The starting design was an antibody Fv set against a cysteine-rich CPCC domain-containing protein from Bacteroidota. All structures and binding changes described here were computed, not measured in the lab.

Target: MSNKNNKKHACPCCGYYTLNDNVGHTFQLCLVCYWEDDGIQFGDPSYEGGANRVSLIQAKENFKSFGASEREFLQYVRRPLKEEN

Starting design, numbered sequentially along each chain: VH: QVQLLESGGKLVKPGGSLRLSCAASGFNLIRNAMIWIRQAPGKGLEWISYISISGSSQIYADSLMGRFTISRDNAKNSLYLQMNSLRTEDTAVYYCARMATSNYDTSDNVNGIDHWGQGTLVTVSS VL: DIVMTQSPLSLPVTPGEPASISCRSSQSLVYNDGDNLLEWYLQKPGQSPQLLIYLGSNRYSGVPDRFSGSGSGTDFTLKISRVEAEDAGVYYCMQSHQYPRTFGGGTKVEIK

Modelled complex:
Amino acid sequence: MSNKNNKKHACPCCGYYTLNDNVGHTFQLCLVCYWEDDGIQFGDPSYEGGANRVSLIQAKENFKSFGASEREFLQYVRRPLKEEN
Amino acid sequence: QVQLLESGGKLVKPGGSLRLSCAASGFNLIRNAMIWIRQAPGKGLEWISYISISGSSQIYADSLMGRFTISRDNAKNSLYLQMNSLRTEDTAVYYCARMATSNYDTSDNVNGIDHWGQGTLVTVSS
Amino acid sequence: DIVMTQSPLSLPVTPGEPASISCRSSQSLVYNDGDNLLEWYLQKPGQSPQLLIYLGSNRYSGVPDRFSGSGSGTDFTLKISRVEAEDAGVYYCMQSHQYPRTFGGGTKVEIK
């Protein structure tokens, strides 16, 4: 057990605890859904064409529908780890 | 030990094309979003393009008028800038730069542009 | 686009004296969590830029504590408490609140 696990945060797209620190402008990639933590898109969930082509709103719907923030990432995403729930 | 090394800058005529390369070492490029920034001689810095970690999203400054394309090749640990329809106002030193992230290395959860290359000079002149 | 305005344009400083650089944005840079999405960079003569300050006030790793960033919203200041010869160069602020990112015009610090 490391202090890093106490700092895990939920990905704003998929909700799994995949991000290391203050979510919103960290430029981390969630490996479960392939959402990149772009602060502009986190602060404005309807914003398209940031670090992610789709808005956060659309990415959430995409994840619910087919399991990734965008369809092209289906071949790269993974299931969440036990500690990420 | 993190290094970014740009290459390919040279003298070209207006209307010409040029491809810049940036070789990354000391880290895996796959872990970071990447940026091109330019500086005209004697002038300030201009942010010109961004490519996402996945490589799927690109953002460009409007001043480029769609003439440039950023790309990355993670297998070669390299970033590229394809420049077309070059104009004299594109004369600048072009910097390859790395967006900070805390996800995969021992970085201090930094925001911003934490590493810059040495730059490569592009001169557009008849 | 957010316009970033720096002053002064040029700042001659005697070694050992303080220096203060202003950066003003055309729109608020305050993020939803209260952070200011503003960075400071130094470009020393003949070198590429280097990160000094992020999120308005956080020093990047290895940056001496004589450098401090302050301000909020639209008005930001970089201070050097005791200028040293190696501090000479052009200082740039940059906002990361919107795309495109935009730099200030620069403040040239000269040691004299």
């Amino acid at each position: 057990m490391s202090n890093k696990n106490n700092k895990k945060h939920a990905c704003p797209c998929c909700g799994y605890y995949t991000l290391n620190d203050n979510v919103g402008h960290t430029f981390q990639l969630c490996l479960v859904c392939y959402w990149e933590d772009d602060g502009i898109q986190f602060g404005d969930p309807s914003y398209e064409g940031g670090a992610n082509r789709v808005s956060l709103i659309q990415a959430k719907e995409n994840f619910k529908s087919f399991g990734a923030s965008e369809r092209e990432f289906l071949q790269y995403v993974r299931r969440p780890l036990k500690e990420e729930n | 030990q993190v290094q970014l090394l740009e290459s390919g800058g040279k003298l070209v005529k207006p209307g010409g094309s040029l491809r810049l390369s940036c070789a990354a070492s000391g880290f895996n490029l796959i872990r970071n979003a990447m940026i091109w920034i330019r500086q005209a001689p004697g002038k300030g810095l201009e942010w010109i393009s961004y490519i996402s970690i996945s490589g799927s999203s690109q953002i460009y400054a409007d001043s480029l008028m769609g003439r440039f394309t950023i790309s990355r090749d993670n297998a070669k640990n390299s970033l590229y800038l394809q420049m077309n329809s070059l104009r004299t106002e594109d004369t600048a030193v072009y910097y390859c730069a790395r967006m900070a992230t805390s996800n995969y290395d021992t970085s201090d959860n930094v925001n911003g542009i934490d590493h810059w290359g040495q730059g490569t000079l592009v001169t557009v002149s008849s | 686009d957010i316009v970033m305005t720096q002053s002064p344009l040029s700042l001659p400083v005697t070694p050992g004296e303080p220096a203060s650089i202003s950066c003003r944005s055309s729109q608020s840079l305050v993020y939803n969590d209260g952070d200011n999405l503003l960075e400071w960079y130094l470009q020393k003569p003949g070198q590429s830029p280097q990160l000094l300050i992020y999120l308005g006030s956080n020093r990047y790793s290895g940056v001496p504590d004589r450098f401090s960033g302050s301000g909020s919203g639209t008005d930001f200041t970089l201070k050097i408490s005791r200028v040293e010869a190696e501090d000479a160069g052009v200082y740039y602020c940059m906002q990361s609140h919107q795309y495109p990112r935009t730099f200030g015009g620069g403040t040239k610090v000269e040691i004299k």

Heavy-chain CDR-H2 lay against the target's strand residues Phe27, Leu29, Tyr34 and Glu36, the loop from Gly50 to Arg53, and helical Phe73. CDR-H3 ran alongside target residues Asn20 to Gln28. Light-chain CDR-L1 surrounded target His25, while CDR-L3 reached Asp38 and Ile40. This design was the first parent sequence, the best so far against which a variant was compared.

## Variant 1

Heavy-chain S52R+N111Y came with light-chain N32H. Ser52 (CDR-H2) had rested against target Ala51, Asn111 (CDR-H3) had hydrogen-bonded to target His25, and Asn32 (CDR-L1) had grazed target Gly43.

After these replacements, predicted affinity was far lower. No reliable bound arrangement emerged. The larger side chains may have crowded the interface, but none could be blamed individually.

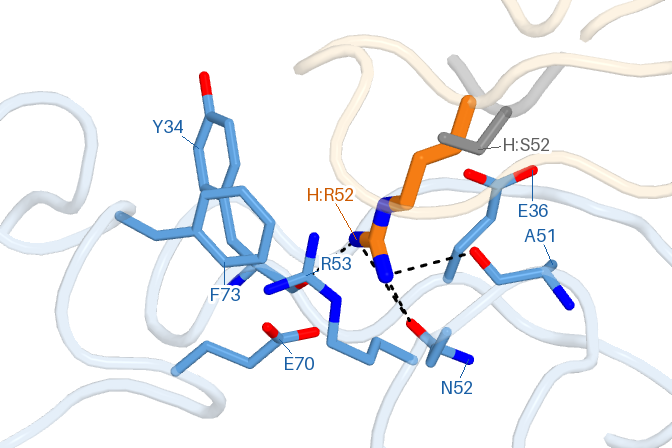
Heavy-chain S52R near target Glu36 and Ala51, with the old side chain gray, the new one orange and target residues blue. Only one of the repeated predictions is pictured each time, with dashes for its possible hydrogen bonds; some don't hold up in repeat predictions, and the text doesn't count them.

## Variant 2

Heavy-chain N103F+N109S was combined with light-chain Y99E. In CDR-H3, Asn103 had touched target Gln28 and Asn109 had hydrogen-bonded to target Asp21. Tyr99 (CDR-L3) had hydrogen-bonded to target Asp38 and contacted Ile40 and Tyr47.

The modelled interaction suffered badly. The complex could not be placed with confidence; one possible cause was repulsion between the new glutamate and target Asp38.

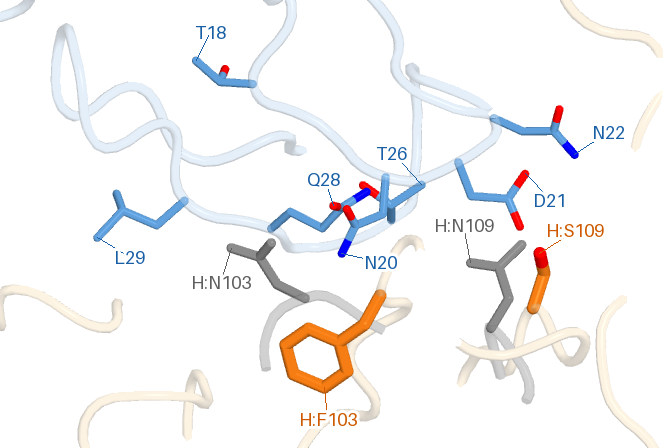
Heavy-chain N103F+N109S laid onto the earlier design's pose, near target Asn20, Asp21 and Gln28.

## Variant 3

Heavy-chain S54P was paired with light-chain S96D. Ser54 (CDR-H2) had leaned on target Tyr34 and Phe73, while Ser96 (CDR-L3) had made no lasting contact.

Predicted binding went up, and this variant became the parent sequence. Pro54 kept both aromatic neighbors and added target Leu29, while heavy-chain Tyr104 reached target Asn20. Asp96 made no lasting contact either. Proline's nonpolar ring plausibly suited the hydrophobic patch, although the replacements were not tested separately.

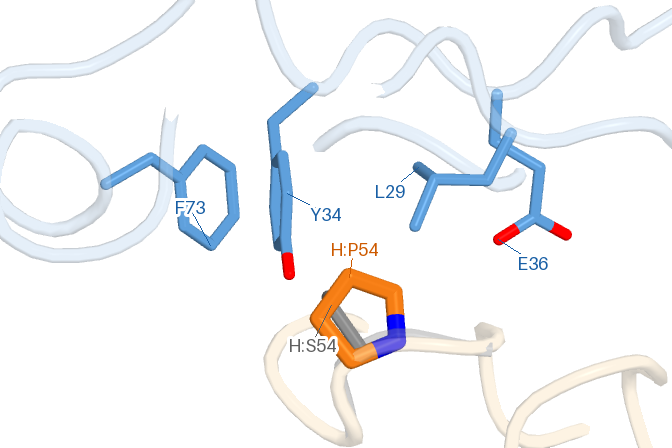
Heavy-chain S54P with target Leu29, Tyr34, Glu36 and Phe73.

## Variant 4

Light-chain Y31F removed a hydroxyl from CDR-L1. Tyr31 had lain against target Gly24, His25 and Gly39, hydrogen-bonding to the glycine backbones.

After Y31F, expected affinity was about the same, and the parent sequence stayed. Phe31 lost the hydrogen bonds but kept the packing and also touched target Phe42, suggesting that the ring mattered more than the hydroxyl.

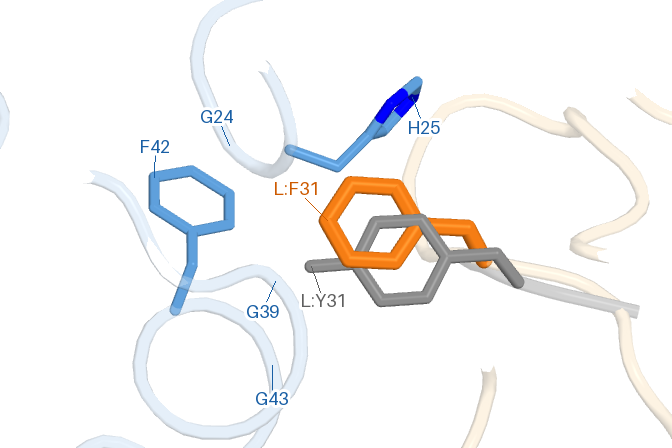
Light-chain Y31F with target Gly24, His25, Gly39 and Phe42.

## Variant 5

Heavy-chain Y50V+S52T accompanied light-chain Y99T. In CDR-H2, Tyr50 had hydrogen-bonded to target Glu36 and, like Ser52, touched target Ala51. Tyr99 had hydrogen-bonded to target Asp38 and contacted Ile40, Tyr47 and Gly50.

The predicted interaction suffered severely. No dependable complex was found, perhaps because the shorter side chains could not reach the carboxylates that the tyrosines had engaged.

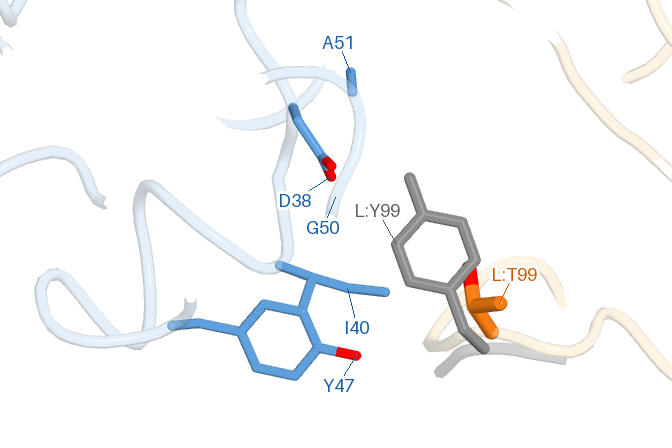
Light-chain Y99T laid onto the earlier design's pose, near target Asp38, Ile40 and Tyr47.

## Variant 6

Heavy-chain M99Q changed a CDR-H3 methionine that had rested on target Phe27.

Computed binding went up, and M99Q joined the parent sequence. Gln99, similar in length but more polar, still met Phe27. Heavy-chain Ser102 and Tyr104 gained packing against target Asn20 and Lys8 respectively, while heavy-chain Asn111 lost a hydrogen bond to the target His25 backbone. The loop may have settled differently, but the contacts did not clearly explain the gain.

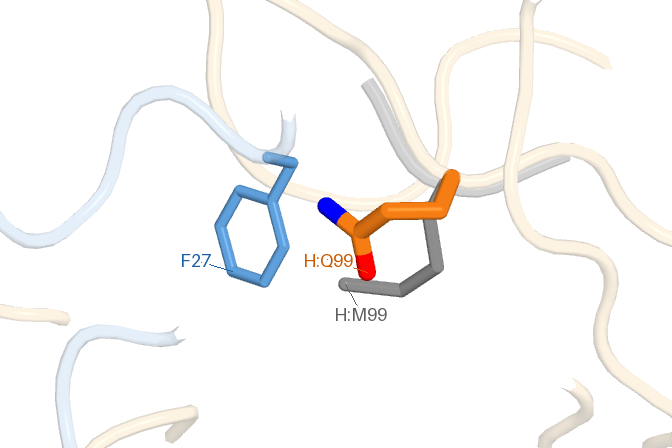
Heavy-chain M99Q beside target Phe27.

## Variant 7

In heavy-chain I53M+S102T+N111T, Ile53 (CDR-H2) had touched target Leu29 and Glu36, Ser102 (CDR-H3) had lain along target Asn20, Thr26 and Gln28, and Asn111 had hydrogen-bonded to target His25.

After these replacements, modelled affinity was much lower. Met53 kept its predecessor's contacts and added target Gln28. Thr102 held target Thr26 but left Asn20, Thr111 only brushed His25, and heavy-chain Pro54 slipped off Leu29. These scattered losses may have added up.

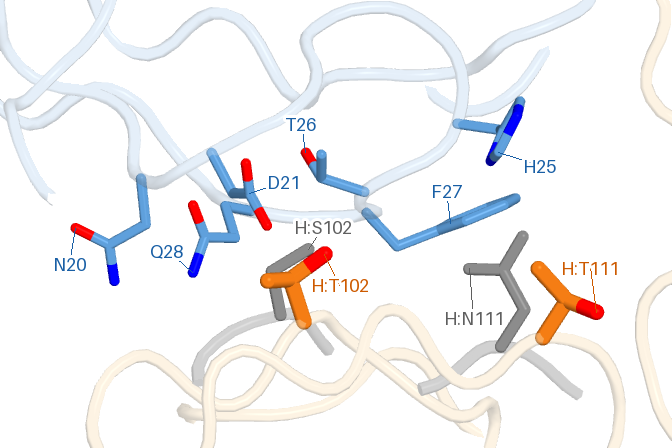
Heavy-chain S102T+N111T with target Asn20, His25, Thr26 and Gln28.

## Variant 8

Heavy-chain S107N altered a CDR-H3 serine that had touched target Lys4.

The predicted interaction was essentially unaffected, leaving the parent sequence in place. Asn107 merely skimmed target Asp21, and heavy-chain Asn111 lost its hydrogen bond to target His25. Neither that bond nor the Lys4 contact appeared essential.

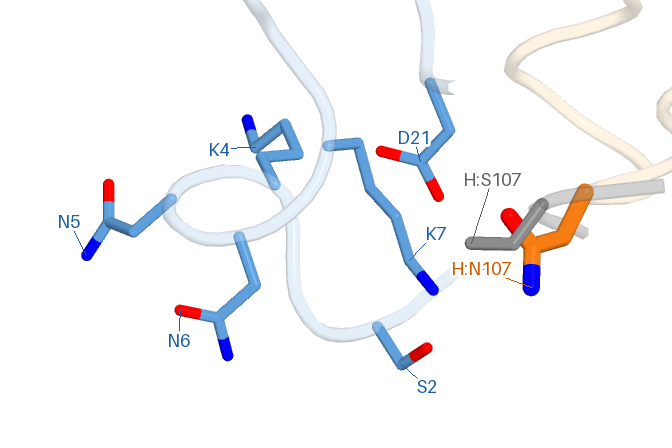
Heavy-chain S107N near target Lys4 and Asp21.

## Variant 9

Heavy-chain S57R came with light-chain Y99F. Ser57 (CDR-H2) had hydrogen-bonded to the target Gly50 backbone and touched Asn52. Tyr99 had hydrogen-bonded to target Asp38 and leaned on Ile40.

Expected binding went down sharply. No trustworthy placement remained. Arginine may have been too large against the target loop, and phenylalanine had no hydroxyl to offer Asp38; either could have contributed.

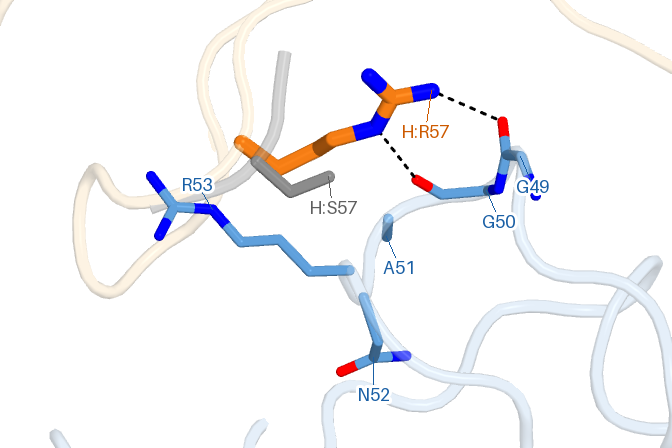
Heavy-chain S57R near target Gly50, Asn52 and Arg53.

## Variant 10

Heavy-chain D108E was combined with light-chain D35Y+R101F. Asp108 (CDR-H3) had made no persistent contact, Asp35 (CDR-L1) had hydrogen-bonded to target His25, and Arg101 (CDR-L3) had grazed target Phe27 and Ile40.

After these replacements, predicted affinity was higher, and all three entered the parent sequence. Tyr35 traded His25 for target Asn22, Phe101 settled against Ile40, and Glu108 stayed unengaged. Heavy-chain Tyr50 gained contact with Phe27, and heavy-chain Asn111 regained its bond to the His25 backbone. An aromatic ring probably suited nonpolar Ile40 better than a charge, though no replacement was isolated.

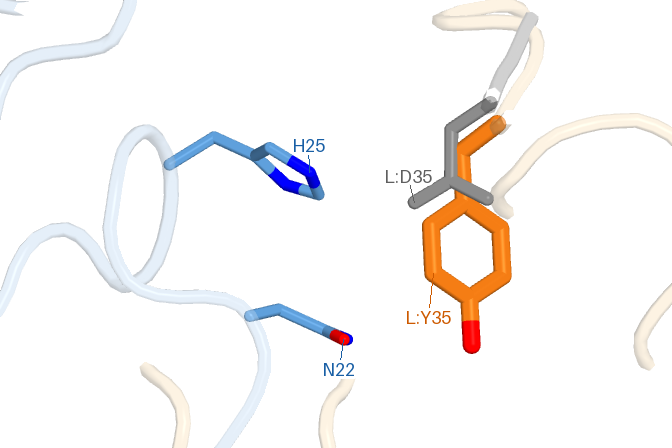
Light-chain D35Y with target Asn22 and His25.

## Variant 11

Heavy-chain Y50F+S52L accompanied light-chain D33Q. Tyr50 had touched target Phe27 and Ala51 and hydrogen-bonded to Glu36. Ser52 had lightly brushed target Glu36 and Ala51, and Asp33 (CDR-L1) had hydrogen-bonded to target His25.

The modelled interaction suffered greatly. The binding position became uncertain, possibly through the missing hydroxyl at heavy-chain position 50, extra bulk at 52, or a disturbed bond to target His25.

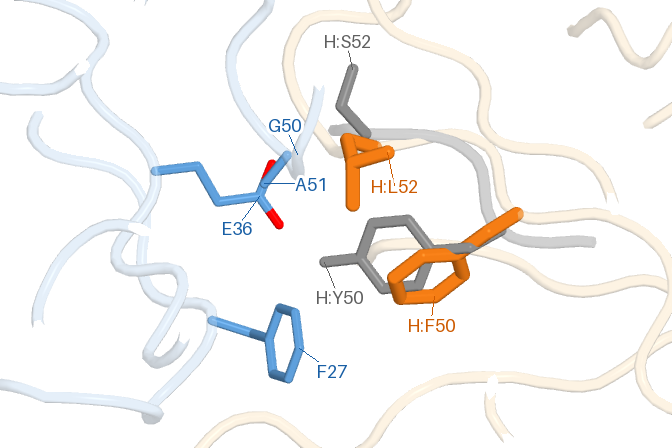
Heavy-chain Y50F+S52L near target Phe27, Glu36 and Ala51.

## Variant 12

Heavy-chain S57L+Y104Q replaced the serine bonded to the target Gly50 backbone and a CDR-H3 tyrosine resting on target Asn20.

Computed binding went down steeply. No convincing complex formed. Like arginine earlier, leucine may have overfilled a site suited to serine, though losing the tyrosine ring could also have mattered.

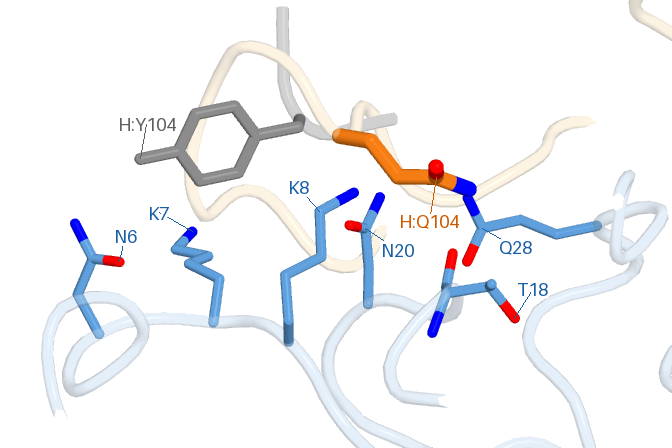
Heavy-chain Y104Q laid onto the earlier design's pose, near target Lys8, Asn20 and Gln28.

## Variant 13

Heavy-chain S107Q lengthened a serine that by then had no stable target contact.

After S107Q, predicted affinity was about the same, so the parent sequence was kept. Gln107 found no steady partner either, consistent with a peripheral position tolerant of polar side chains.

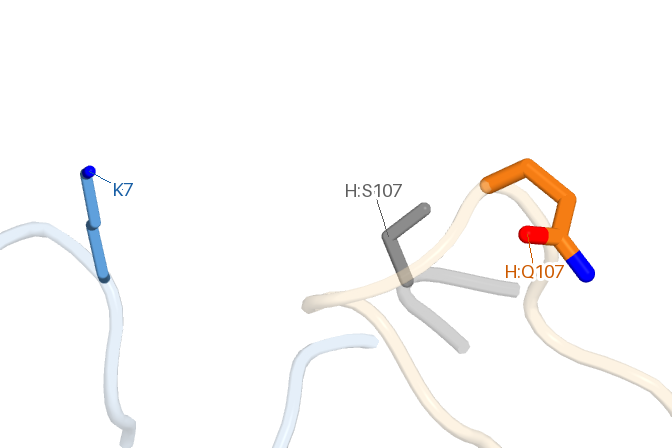
Heavy-chain S107Q near target Lys7.

## Variant 14

Heavy-chain I53G+S56P came with light-chain Y31W. Ile53 had contacted target Leu29 and Glu36. Ser56 (CDR-H2) had touched target Phe73 and hydrogen-bonded through its backbone to Arg53. Tyr31 had covered target Gly24, His25, Gly39 and Phe42.

The expected interaction suffered heavily. Gly53 kept only its backbone bond to Glu36. Pro56 touched target Arg53, Glu72 and Phe73 but lost the hydrogen bond. Trp31 shifted toward target Ile40 and Gly43, and heavy-chain Asn111 released His25. New CDR-H3 contacts apparently could not offset these losses.

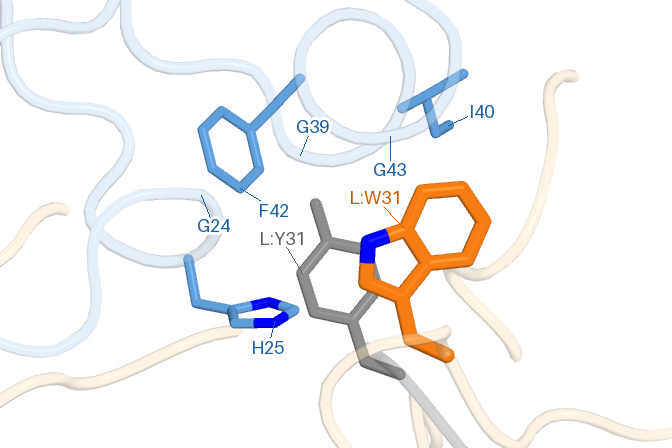
Light-chain Y31W with target His25, Gly39, Ile40 and Gly43.

## Variant 15

Light-chain Y31F+Q98K changed Tyr31, which had hydrogen-bonded to the target Gly39 backbone, and Gln98 (CDR-L3), which had skimmed target Ile40.

Predicted binding stayed put, as did the parent sequence. Phe31 preserved the ring's packing without the hydrogen bond, and Lys98 remained marginal. Again, the hydroxyl seemed dispensable.

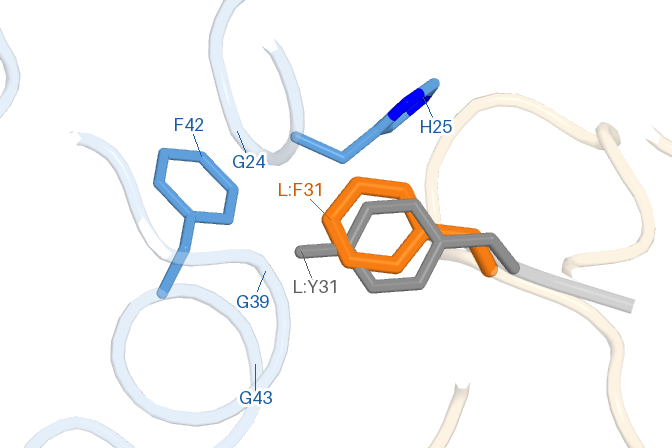
Light-chain Y31F with target Gly24, His25, Gly39 and Phe42.

## Variant 16

Heavy-chain P54G removed the ring nestled against target Leu29, Tyr34 and Phe73.

After P54G, modelled affinity was lower. Gly54 only grazed target Glu36 and Phe73. Heavy-chain Ser56 gained a hydrogen bond to target Glu70, but contacts with target Asn20, Asn22 and His25 were lost. This single replacement supported a role for proline, probably through nonpolar packing and loop stiffness.

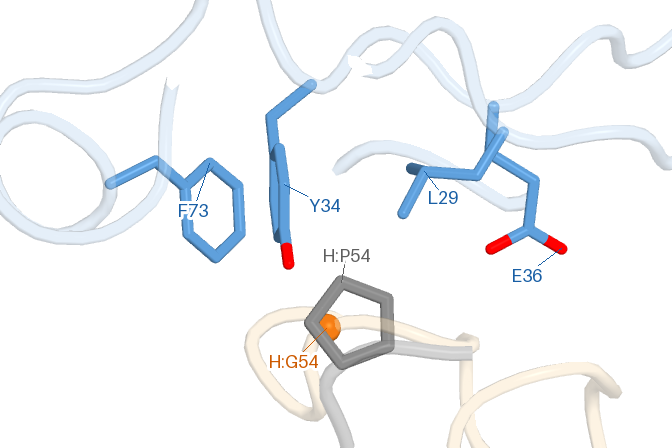
Heavy-chain P54G with target Leu29, Tyr34, Glu36 and Phe73.

## What the predictions favored

Variant 10 was the best overall, carrying heavy-chain S54P+M99Q+D108E and light-chain D35Y+S96D+R101F. It had a confidently modelled interface and was predicted to bind far better than the start.

Final design: VH: QVQLLESGGKLVKPGGSLRLSCAASGFNLIRNAMIWIRQAPGKGLEWISYISIPGSSQIYADSLMGRFTISRDNAKNSLYLQMNSLRTEDTAVYYCARQATSNYDTSENVNGIDHWGQGTLVTVSS VL: DIVMTQSPLSLPVTPGEPASISCRSSQSLVYNDGYNLLEWYLQKPGQSPQLLIYLGSNRYSGVPDRFSGSGSGTDFTLKISRVEAEDAGVYYCMQDHQYPFTFGGGTKVEIK

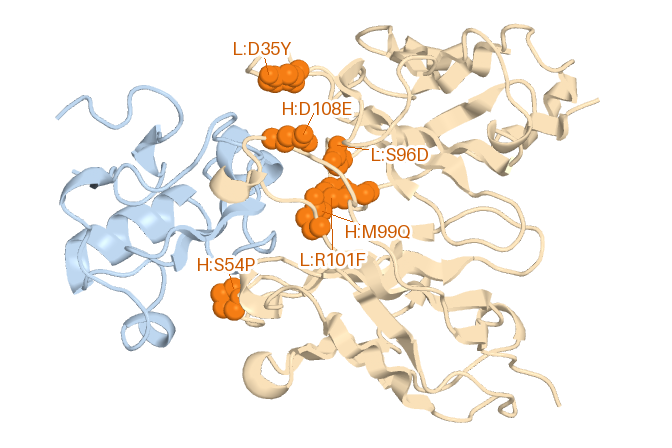
The whole final complex, with the target pale blue, the binder pale orange and side chains that differ from the start as orange spheres.

The clearest predicted preferences were heavy-chain Pro54 against the target's Leu29, Tyr34 and Phe73 patch, and heavy-chain Gln99 over methionine beside target Phe27. At light-chain position 31, tyrosine and phenylalanine served about equally. Light-chain Tyr35 and Phe101, against target Asn22 and Ile40, were favored only as part of a group. Heavy-chain position 107 offered little leverage.

The predictions also favored keeping heavy-chain Tyr50 and light-chain Tyr99 as hydrogen-bond donors to target Glu36 and Asp38, nonpolar heavy-chain Ile53 against target Leu29, and small serines at heavy-chain positions 52 and 57 beside the target's Gly50 loop. The best design likewise retained CDR-H3 hydrogen bonds along target Thr26 to Gln28 and polar partners for target His25. Replacing those tyrosines or enlarging those serines always accompanied large predicted losses, although only in combined variants. Those changes, along with glycine at heavy-chain position 54, were the ones to avoid.